Point mutations in a minibinder against a Rhodobacterales sulfotransferase domain

The target is a sulfotransferase family 2 domain-containing protein from Rhodobacterales; the sequence may be one domain of it.

Target sequence: MISHKHKVIFVHIPKTAGQSVEQAFLDDLGLGWDQRGELLLRSNTDPAKGPTALAHLYADEYVRRGHIGQAEFDSYYKFAVVRNPYDRLLSEFRYRTFRQTGPFWWFLRRPWRSDFTDRVRHMVPQTRYLLDADGKCLVDRIVRFENIEAEMAEVFRDIFGEAQPLPRRNTSHREERRMSRADLSAGDRARIRKMYQSDFAYLGYDAE

Starting binder, 71 residues: MDIEEMKEILKKDPELYKKFKKFFKEVLKDYIAKYGDKFNAELEEYAMDDAMVEFFEMNNLLSDDDFDDDD

A model of the two together, with the target as the first chain:
């Protein structure tokens, strides 16, 4: 997300409550959700410009794909929300179940292809969104999903001049359909630790 | 849009369905390389549904709201 009025870039990592964050910026601008394209939150068919959902540009793509100049990118306040890698992956699996019937073990073991579509963009490590090729962090603030209300209140105070409650973009959750960390086999946990090793190490989440 | 709606769109558009089949042949190469002799009709069904969603994304057949994720 880019807001030129606020001089802010929000690097929206999938399954980290990013739409609630984006809604807060739209509310401050007096824009509806249907106007989110004004913040670079729109679909895309040109691989040279980024993924199929421009909301999920990597931090290193904003300049590289021509969405902002390097001087402006450097000057803008940049932040992202991150989440426990186990919980993020389980949230992705639940998100996918209304469109495909594959079990979790198949979902986890799908071959990786191009990162043009949400299929891979939702699966890549969160560090792919945050770090350049040299491992340098490109954002000024990392917010944790697990304390998002308190941490986003600080961010909103800095940007809007006052703390605001995080808008709730609600989805129905049914516990009987929800896979949890307790349902993960030891083999699945080991695979997830390997797939997201950089997230556990860099973001300081407990791999156990 | 759910997977059954996507299937109905492909049924009604032979040109689009031909493009999907070509895309899915490329997807199948990756699955066959990963699974080898363990690749079967059940895995192919899972792969087809997953590839259909990706194909609809790539070809601008979804609305902006279809890209909206929840937490």
């Amino acid at each position: 997300m880019i807001s030129h009025k606020h001089k802010v870039i929000f690097v929206h990592i999938p399954k980290t409550a990013g739409q609630s964050v984006e809604q807060a910026f739209l509310d401050d601008l007096g824009l509806g959700w249907d106007q989110r394209g004004e913040l670079l939150l729109r679909s895309n068919t040109d691989p040279a410009k980024g993924p199929t959902a421009l909301a999920h540009l990597y931090a290193d793509e904003y300049v590289r794909r021509g969405h902002i100049g390097q001087a402006e990118f450097d000057s803008y306040y940049k932040f992202a929300v991150v989440r426990n890698p186990y919980d993020r992956l389980l949230s992705e699996f639940r998100y996918r179940t209304f469109r495909q019937t594959g079990p979790f073990w198949w979902f986890l073991r799908r071959p990786w292809r191009s990162d043009f579509t949400d299929r891979v963009r939702h699966m890549v490590p969160q560090t792919r969104y945050l770090l350049d090729a040299d491992g340098k962090c490109l954002v000024d603030r990392i917010v944790r999903f697990e304390n998002i209300e308190a941490e986003m209140a600080e961010v909103f105070r800095d940007i809007f001049g006052e703390a605001q409650p995080l808008p709730r973009r609600n989805t129905s959750h049914r516990e009987e359909r929800r896979m949890s960390r307790a349902d993960l086999s030891a083999g699945d946990r080991a695979r997830i630790r390997k797939m997201y090793q950089s997230d556990f190490a860099y973001l300081g989440y407990d791999a156990e | 849009m759910d997977i059954e709606e996507m299937k109905e769109i492909l049924k009604k558009d032979p040109e689009l369905y031909k493009k999907f089949k070509k895309f899915f042949k490329e997807v199948l190469k990756d699955y066959i390389a990963k699974y080898g002799d363990k690749f079967n009709a059940e895995l192919e069904e899972y792969a087809m549904d997953d590839a259909m969603v990706e194909f609809f994304e790539m070809n601008n057949l979804l609305s902006d709201d279809d890209f909206d994720d929840d937490d």

Structures and outcomes alike are computed, not measured: each effect comes from comparing how a structure prediction model scores the interfaces, so whether any design really binds is unknown.

1. When you have a moment, I would like to know how the F67→Q variant compares with the running best, here the starting design, in its affinity for the target. F67 lies in the binder's C-terminal loop, against the target's S43, T52 and A53. Prediction: It matches the reference closely, and the reference stays. Q67 leaves that patch and has only slight contact with the target's Q19 and Y95. The binder's E57 also loses its hydrogen bond to the target's T52. The contacts do not explain why the ranking holds despite these losses.

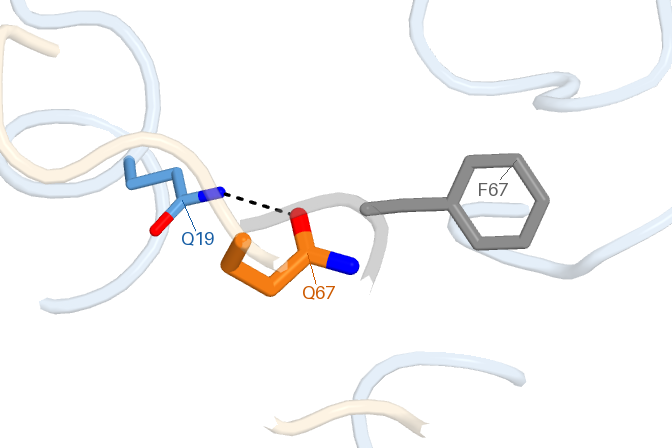
Close-up of F67→Q, the old binder laid onto the new pose, with the old side chain gray, the new one orange and the target's Q19 blue. These views use one predicted model apiece and draw its polar contacts as dashes; the text follows the consensus of the predictions, so the two can differ.

2. Is the L62→W variant a weaker or stronger partner for the target? L62 is in the same binder loop, where it only grazes the target's R99. Prediction: Weaker, it appears, so the reference stays. W62 rests more fully against R99, but the whole binder settles differently on the target. M1 loses its backbone hydrogen bond to R99, and D30 and K34 lose contact with the target's P111 and R109. A likely reason is size: the bulky ring may gain its own contact at the expense of others.

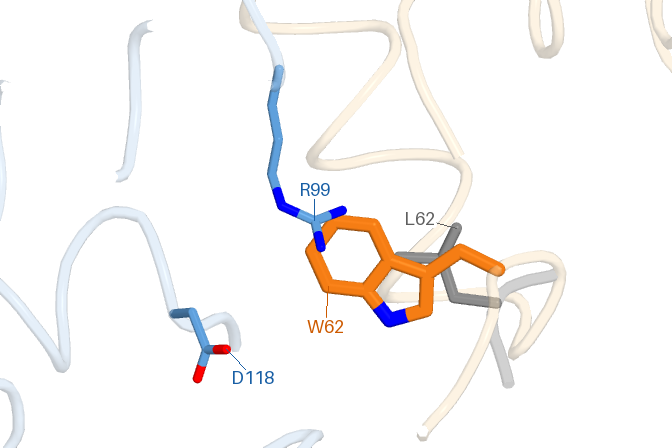
Close-up of L62→W, with the target's R99 and D118 drawn.

3. For my report I need a short answer, if you would be so kind: what is the expected effect of V27→A on binding? V27, on the binder's second helix, touches the target's R113. Prediction: Expected to have no clear effect; the reference is unchanged. A27 is too short to do more than brush R113. Elsewhere, the binder's Y35 and A47 now meet the target's W106, while D30 and K34 lose contacts with P111 and R109. The likely reading is that a small nonpolar side chain contributes little beside a charged arginine.

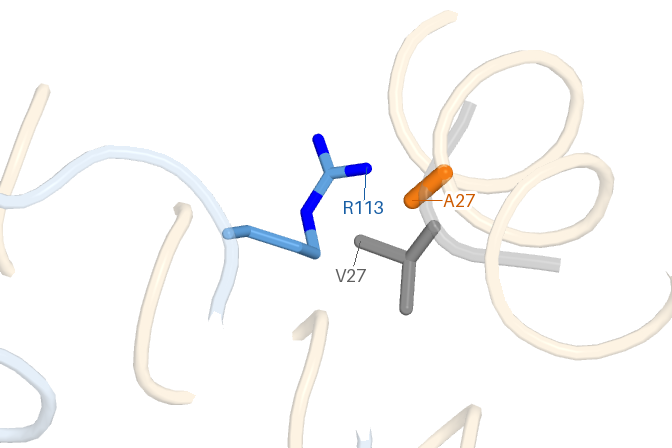
Close-up of V27→A, with the target's R113 drawn.

4. When you have a moment, I would like to know how the L43→M variant compares with the running best in its affinity for the target. L43 is on the binder's third helix and lies against the target's W105. Prediction: It outperforms the reference and takes its place. M43 touches both W105 and W106. The binder's A47 also meets W106, D50 gains a hydrogen bond to it, and I3 forms a backbone-to-backbone hydrogen bond with the target's F98. Y31 loses its hydrogen bond to R119. Methionine is long, flexible and nonpolar, which probably suits a surface of two neighboring tryptophans.

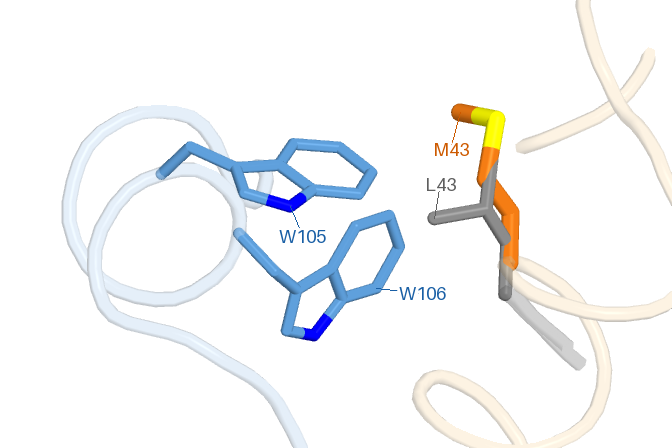
Close-up of L43→M, with the target's W105 and W106 drawn.

5. Is the Y31→R variant a weaker or stronger partner for the target? Y31 sits on the binder's second helix, against the target's W106 and P111. Prediction: Apparently neither, and the reference stays. R31 keeps contact with both residues, although the binder's Y35 loses its hydrogen bond to the backbone of R109 and K34 no longer touches P111. Arginine's long side chain can probably cover much the same surface as tyrosine, which would fit the level result.

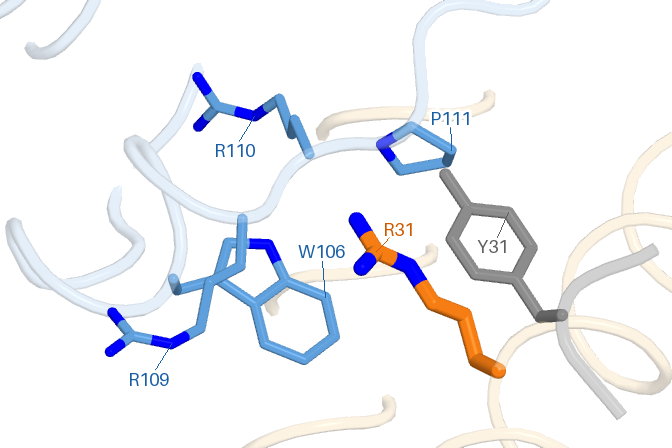
Close-up of Y31→R, with the target's W106, R109, R110 and P111 drawn.

6. For my report I need a short answer, if you would be so kind: what is the expected effect of D49→N on binding? D49, on the binder's third helix, lies beside the target's T101. Prediction: Expected to have no clear effect, so the reference is kept. N49 still touches T101. The binder's E54 gains contact with T117, while I3 loses its backbone hydrogen bond with F98. Asparagine is close to aspartate in size but has no charge, so the charge at this position probably matters little.

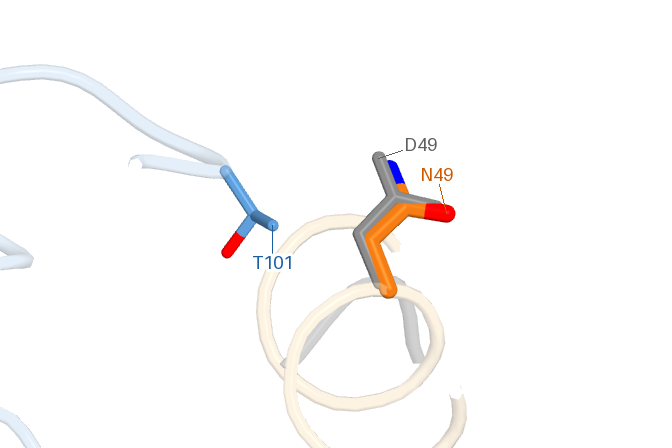
Close-up of D49→N, with the target's T101 drawn.

7. When you have a moment, I would like to know how the E54→W variant compares with the running best in its affinity for the target. E54, on the binder's third helix, forms a salt bridge with the target's R113. Prediction: It falls short of the reference, which stays in place. W54 lies against R113 and R119, but the salt bridge is gone. The binder's E57 also loses its hydrogen bond to the backbone of R119, and M58 loses contact with F116. The lost negative charge is a likely cause, since tryptophan cannot pair with arginine in that way.

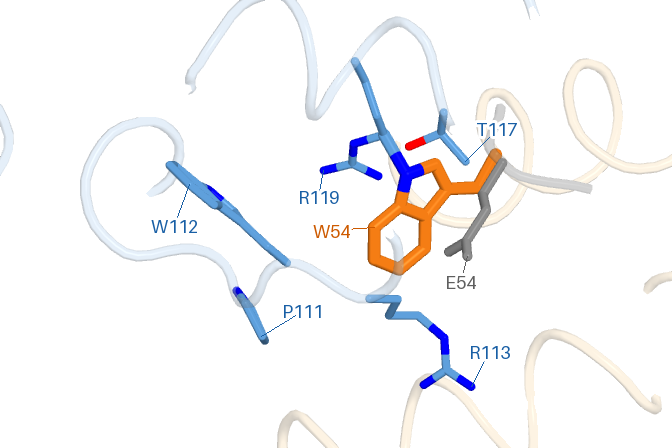
Close-up of E54→W, with the target's P111, W112, R113, T117 and R119 drawn.

8. Is the Y46→R variant a weaker or stronger partner for the target? Y46, on the binder's third helix, touches the target's T101, G102, P103, W105 and W106. Prediction: Weaker, it appears, and the reference does not change. R46 keeps only P103 and W106 from that set. The binder's I3 also loses its backbone hydrogen bond with F98. A flat aromatic ring probably suits this largely uncharged surface better than a charged, flexible chain does.

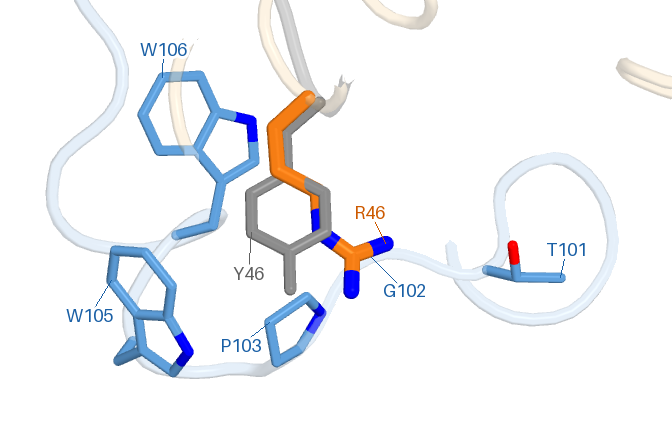
Close-up of Y46→R, with the target's T101, G102, P103, W105 and W106 drawn.

9. For my report I need a short answer, if you would be so kind: what is the expected effect of M58→T on binding? M58 is near the end of the binder's third helix, against the target's F116. Prediction: Expected to have no clear effect; the reference remains. T58 still reaches F116. E54 gains contact with T117, while E57 loses its hydrogen bond to the backbone of R119. The smaller side chain seems to keep enough of the contact, so methionine's extra length is probably not needed here.

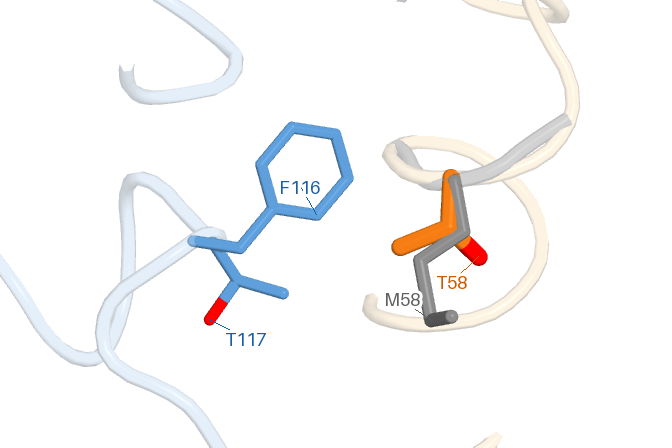
Close-up of M58→T, with the target's F116 and T117 drawn.

10. When you have a moment, I would like to know how the V53→P variant compares with the running best in its affinity for the target. V53 lies within the binder's third helix and touches the target's R99. Prediction: It matches the reference closely and does not replace it. P53 has only marginal contact with R99, and the binder's D30 loses its salt bridge with R113. Proline usually disfavors a helix, so the level result is a surprise that the contacts do not explain.

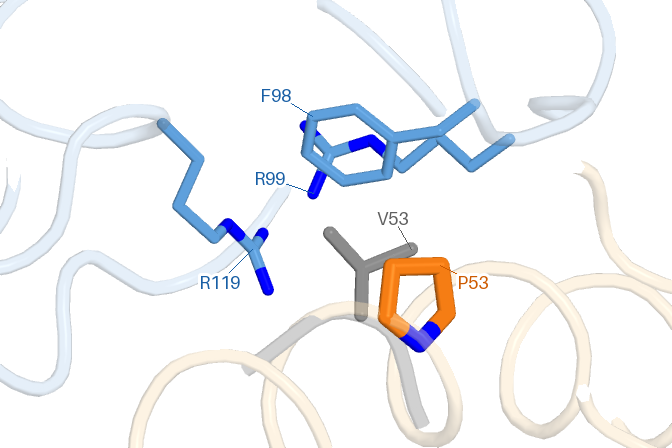
Close-up of V53→P, with the target's F98, R99 and R119 drawn.

11. Is the D64→Y variant a weaker or stronger partner for the target? D64, in the binder's C-terminal loop, touches the target's R42 and hydrogen-bonds to both the side chain and the backbone of S43. Prediction: Apparently neither, so the reference stays. Y64 gives up those hydrogen bonds but spreads over R36, L41, R42, S43 and A53. The binder's F67 loses contact with S43, and D68 with W33. Broader contact from the large ring probably offsets the lost polar ones.

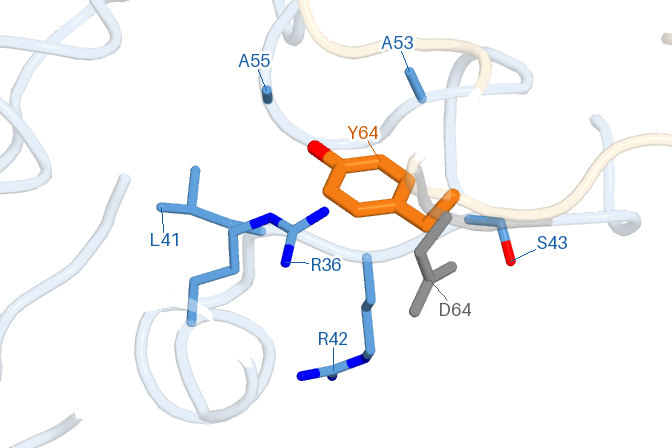
Close-up of D64→Y, with the target's R36, L41, R42, S43, A53 and A55 drawn.

12. For my report I need a short answer, if you would be so kind: what is the expected effect of Y31→V on binding? Y31 is again in contact with the target's W106 and P111. Prediction: Expected to have no clear effect, and the reference is retained. V31 still touches both residues, though the binder's D69 loses its salt bridge with K15. As with arginine here, the preserved contact with W106 and P111 probably matters more than the type of side chain.

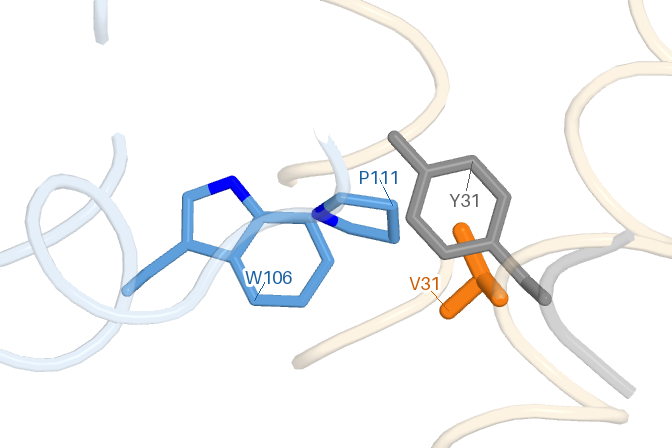
Close-up of Y31→V, with the target's W106 and P111 drawn.

13. When you have a moment, I would like to know how the Y35→F variant compares with the running best in its affinity for the target. Y35, on the binder's second helix, hydrogen-bonds to the backbone of the target's R109. Prediction: It outperforms the reference and becomes the new one. F35 loses that hydrogen bond and lies against W106 and R109 instead. The binder's Y31 gains contact with R113, while Y46 loses T101. Without its hydroxyl the ring is less polar, which probably suits the face of a tryptophan.

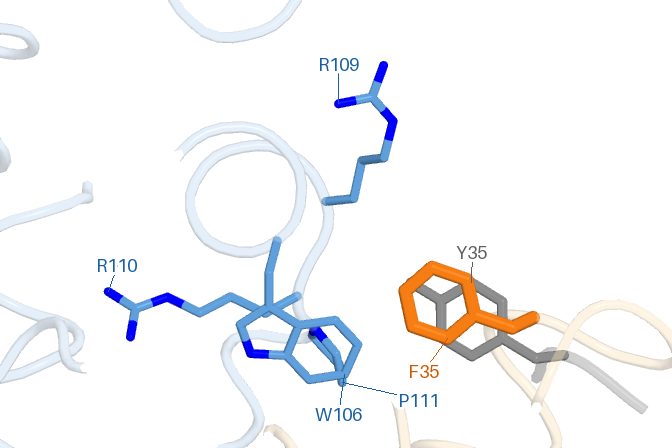
Close-up of Y35→F, with the target's W106, R109, R110 and P111 drawn.

14. Is the V27→A variant, now made in the new reference, a weaker or stronger partner for the target? V27 still touches the target's R113. Prediction: Apparently neither, and the reference holds. A27 again makes only faint contact with R113, while the binder's D50 gains a salt bridge with R119 and D49 touches T101. As in the earlier background, the valine's small nonpolar contact with arginine probably adds little.

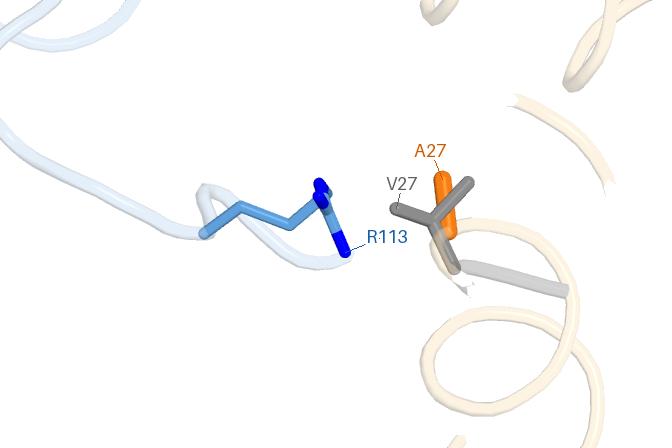
Close-up of V27→A in the later reference, with the target's R113 drawn.

15. For my report I need a short answer, if you would be so kind: what is the expected effect of D50→Q on binding? D50, on the binder's third helix, hydrogen-bonds to the target's W106 and forms a salt bridge with R110. Prediction: Expected to diminish binding, so the reference stays. Q50 hydrogen-bonds to R110 and to the backbone of R99, but the salt bridge and the bond to W106 are lost. Glutamine is uncharged, so it probably makes a poorer partner for this arginine-rich surface.

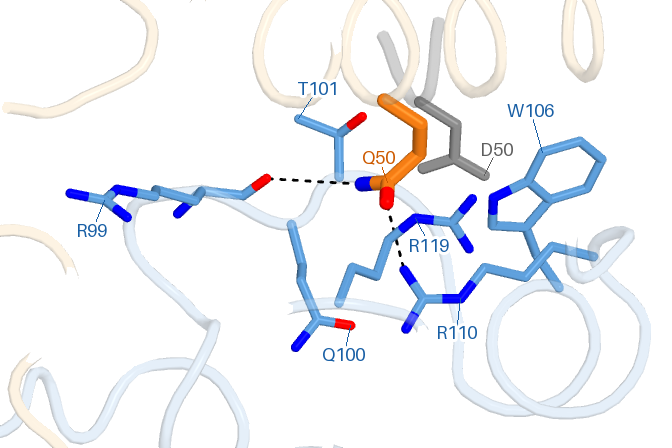
Close-up of D50→Q, with the target's R99, Q100, T101, W106, R110 and R119 drawn.

The best design overall is the starting binder with L43→M/Y35→F, and it is predicted to rank far better than the start: MDIEEMKEILKKDPELYKKFKKFFKEVLKDYIAKFGDKFNAEMEEYAMDDAMVEFFEMNNLLSDDDFDDDD

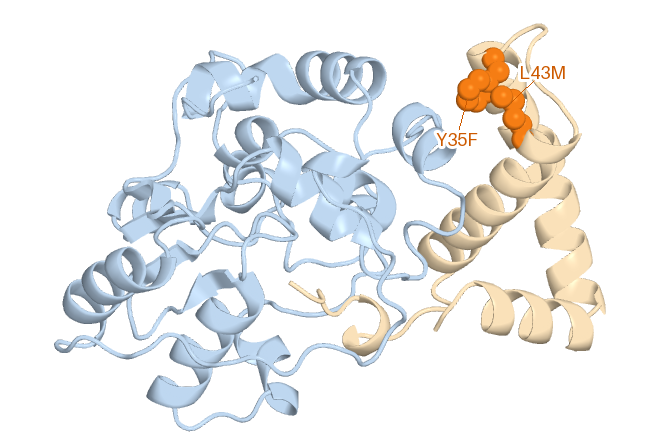
The whole final complex, with the target pale blue, the binder pale orange and the side chains that differ from the start shown as orange spheres.

What does this target want from a binder? The predictions favor nonpolar and aromatic side chains around the target's W105 and W106: methionine at 43, phenylalanine at 35 and tyrosine at 46, where arginine does worse. They also favor negative charge facing the target's arginines, with aspartate at 50 near R110 and glutamate at 54 near R113. At 54 only tryptophan is tried, so lost charge and added bulk cannot be told apart. Positions 27, 31, 49, 53, 58, 64 and 67 tolerate the changes tried, which makes them reasonable places to vary, though not proof that any residue will do. The acidic loop residues D65 and D68 form modelled salt bridges with the target's R36, but neither is tested. The things to avoid, on these predictions, are a positive charge at 46, loss of the acid at 50, and tryptophan at 54 or 62.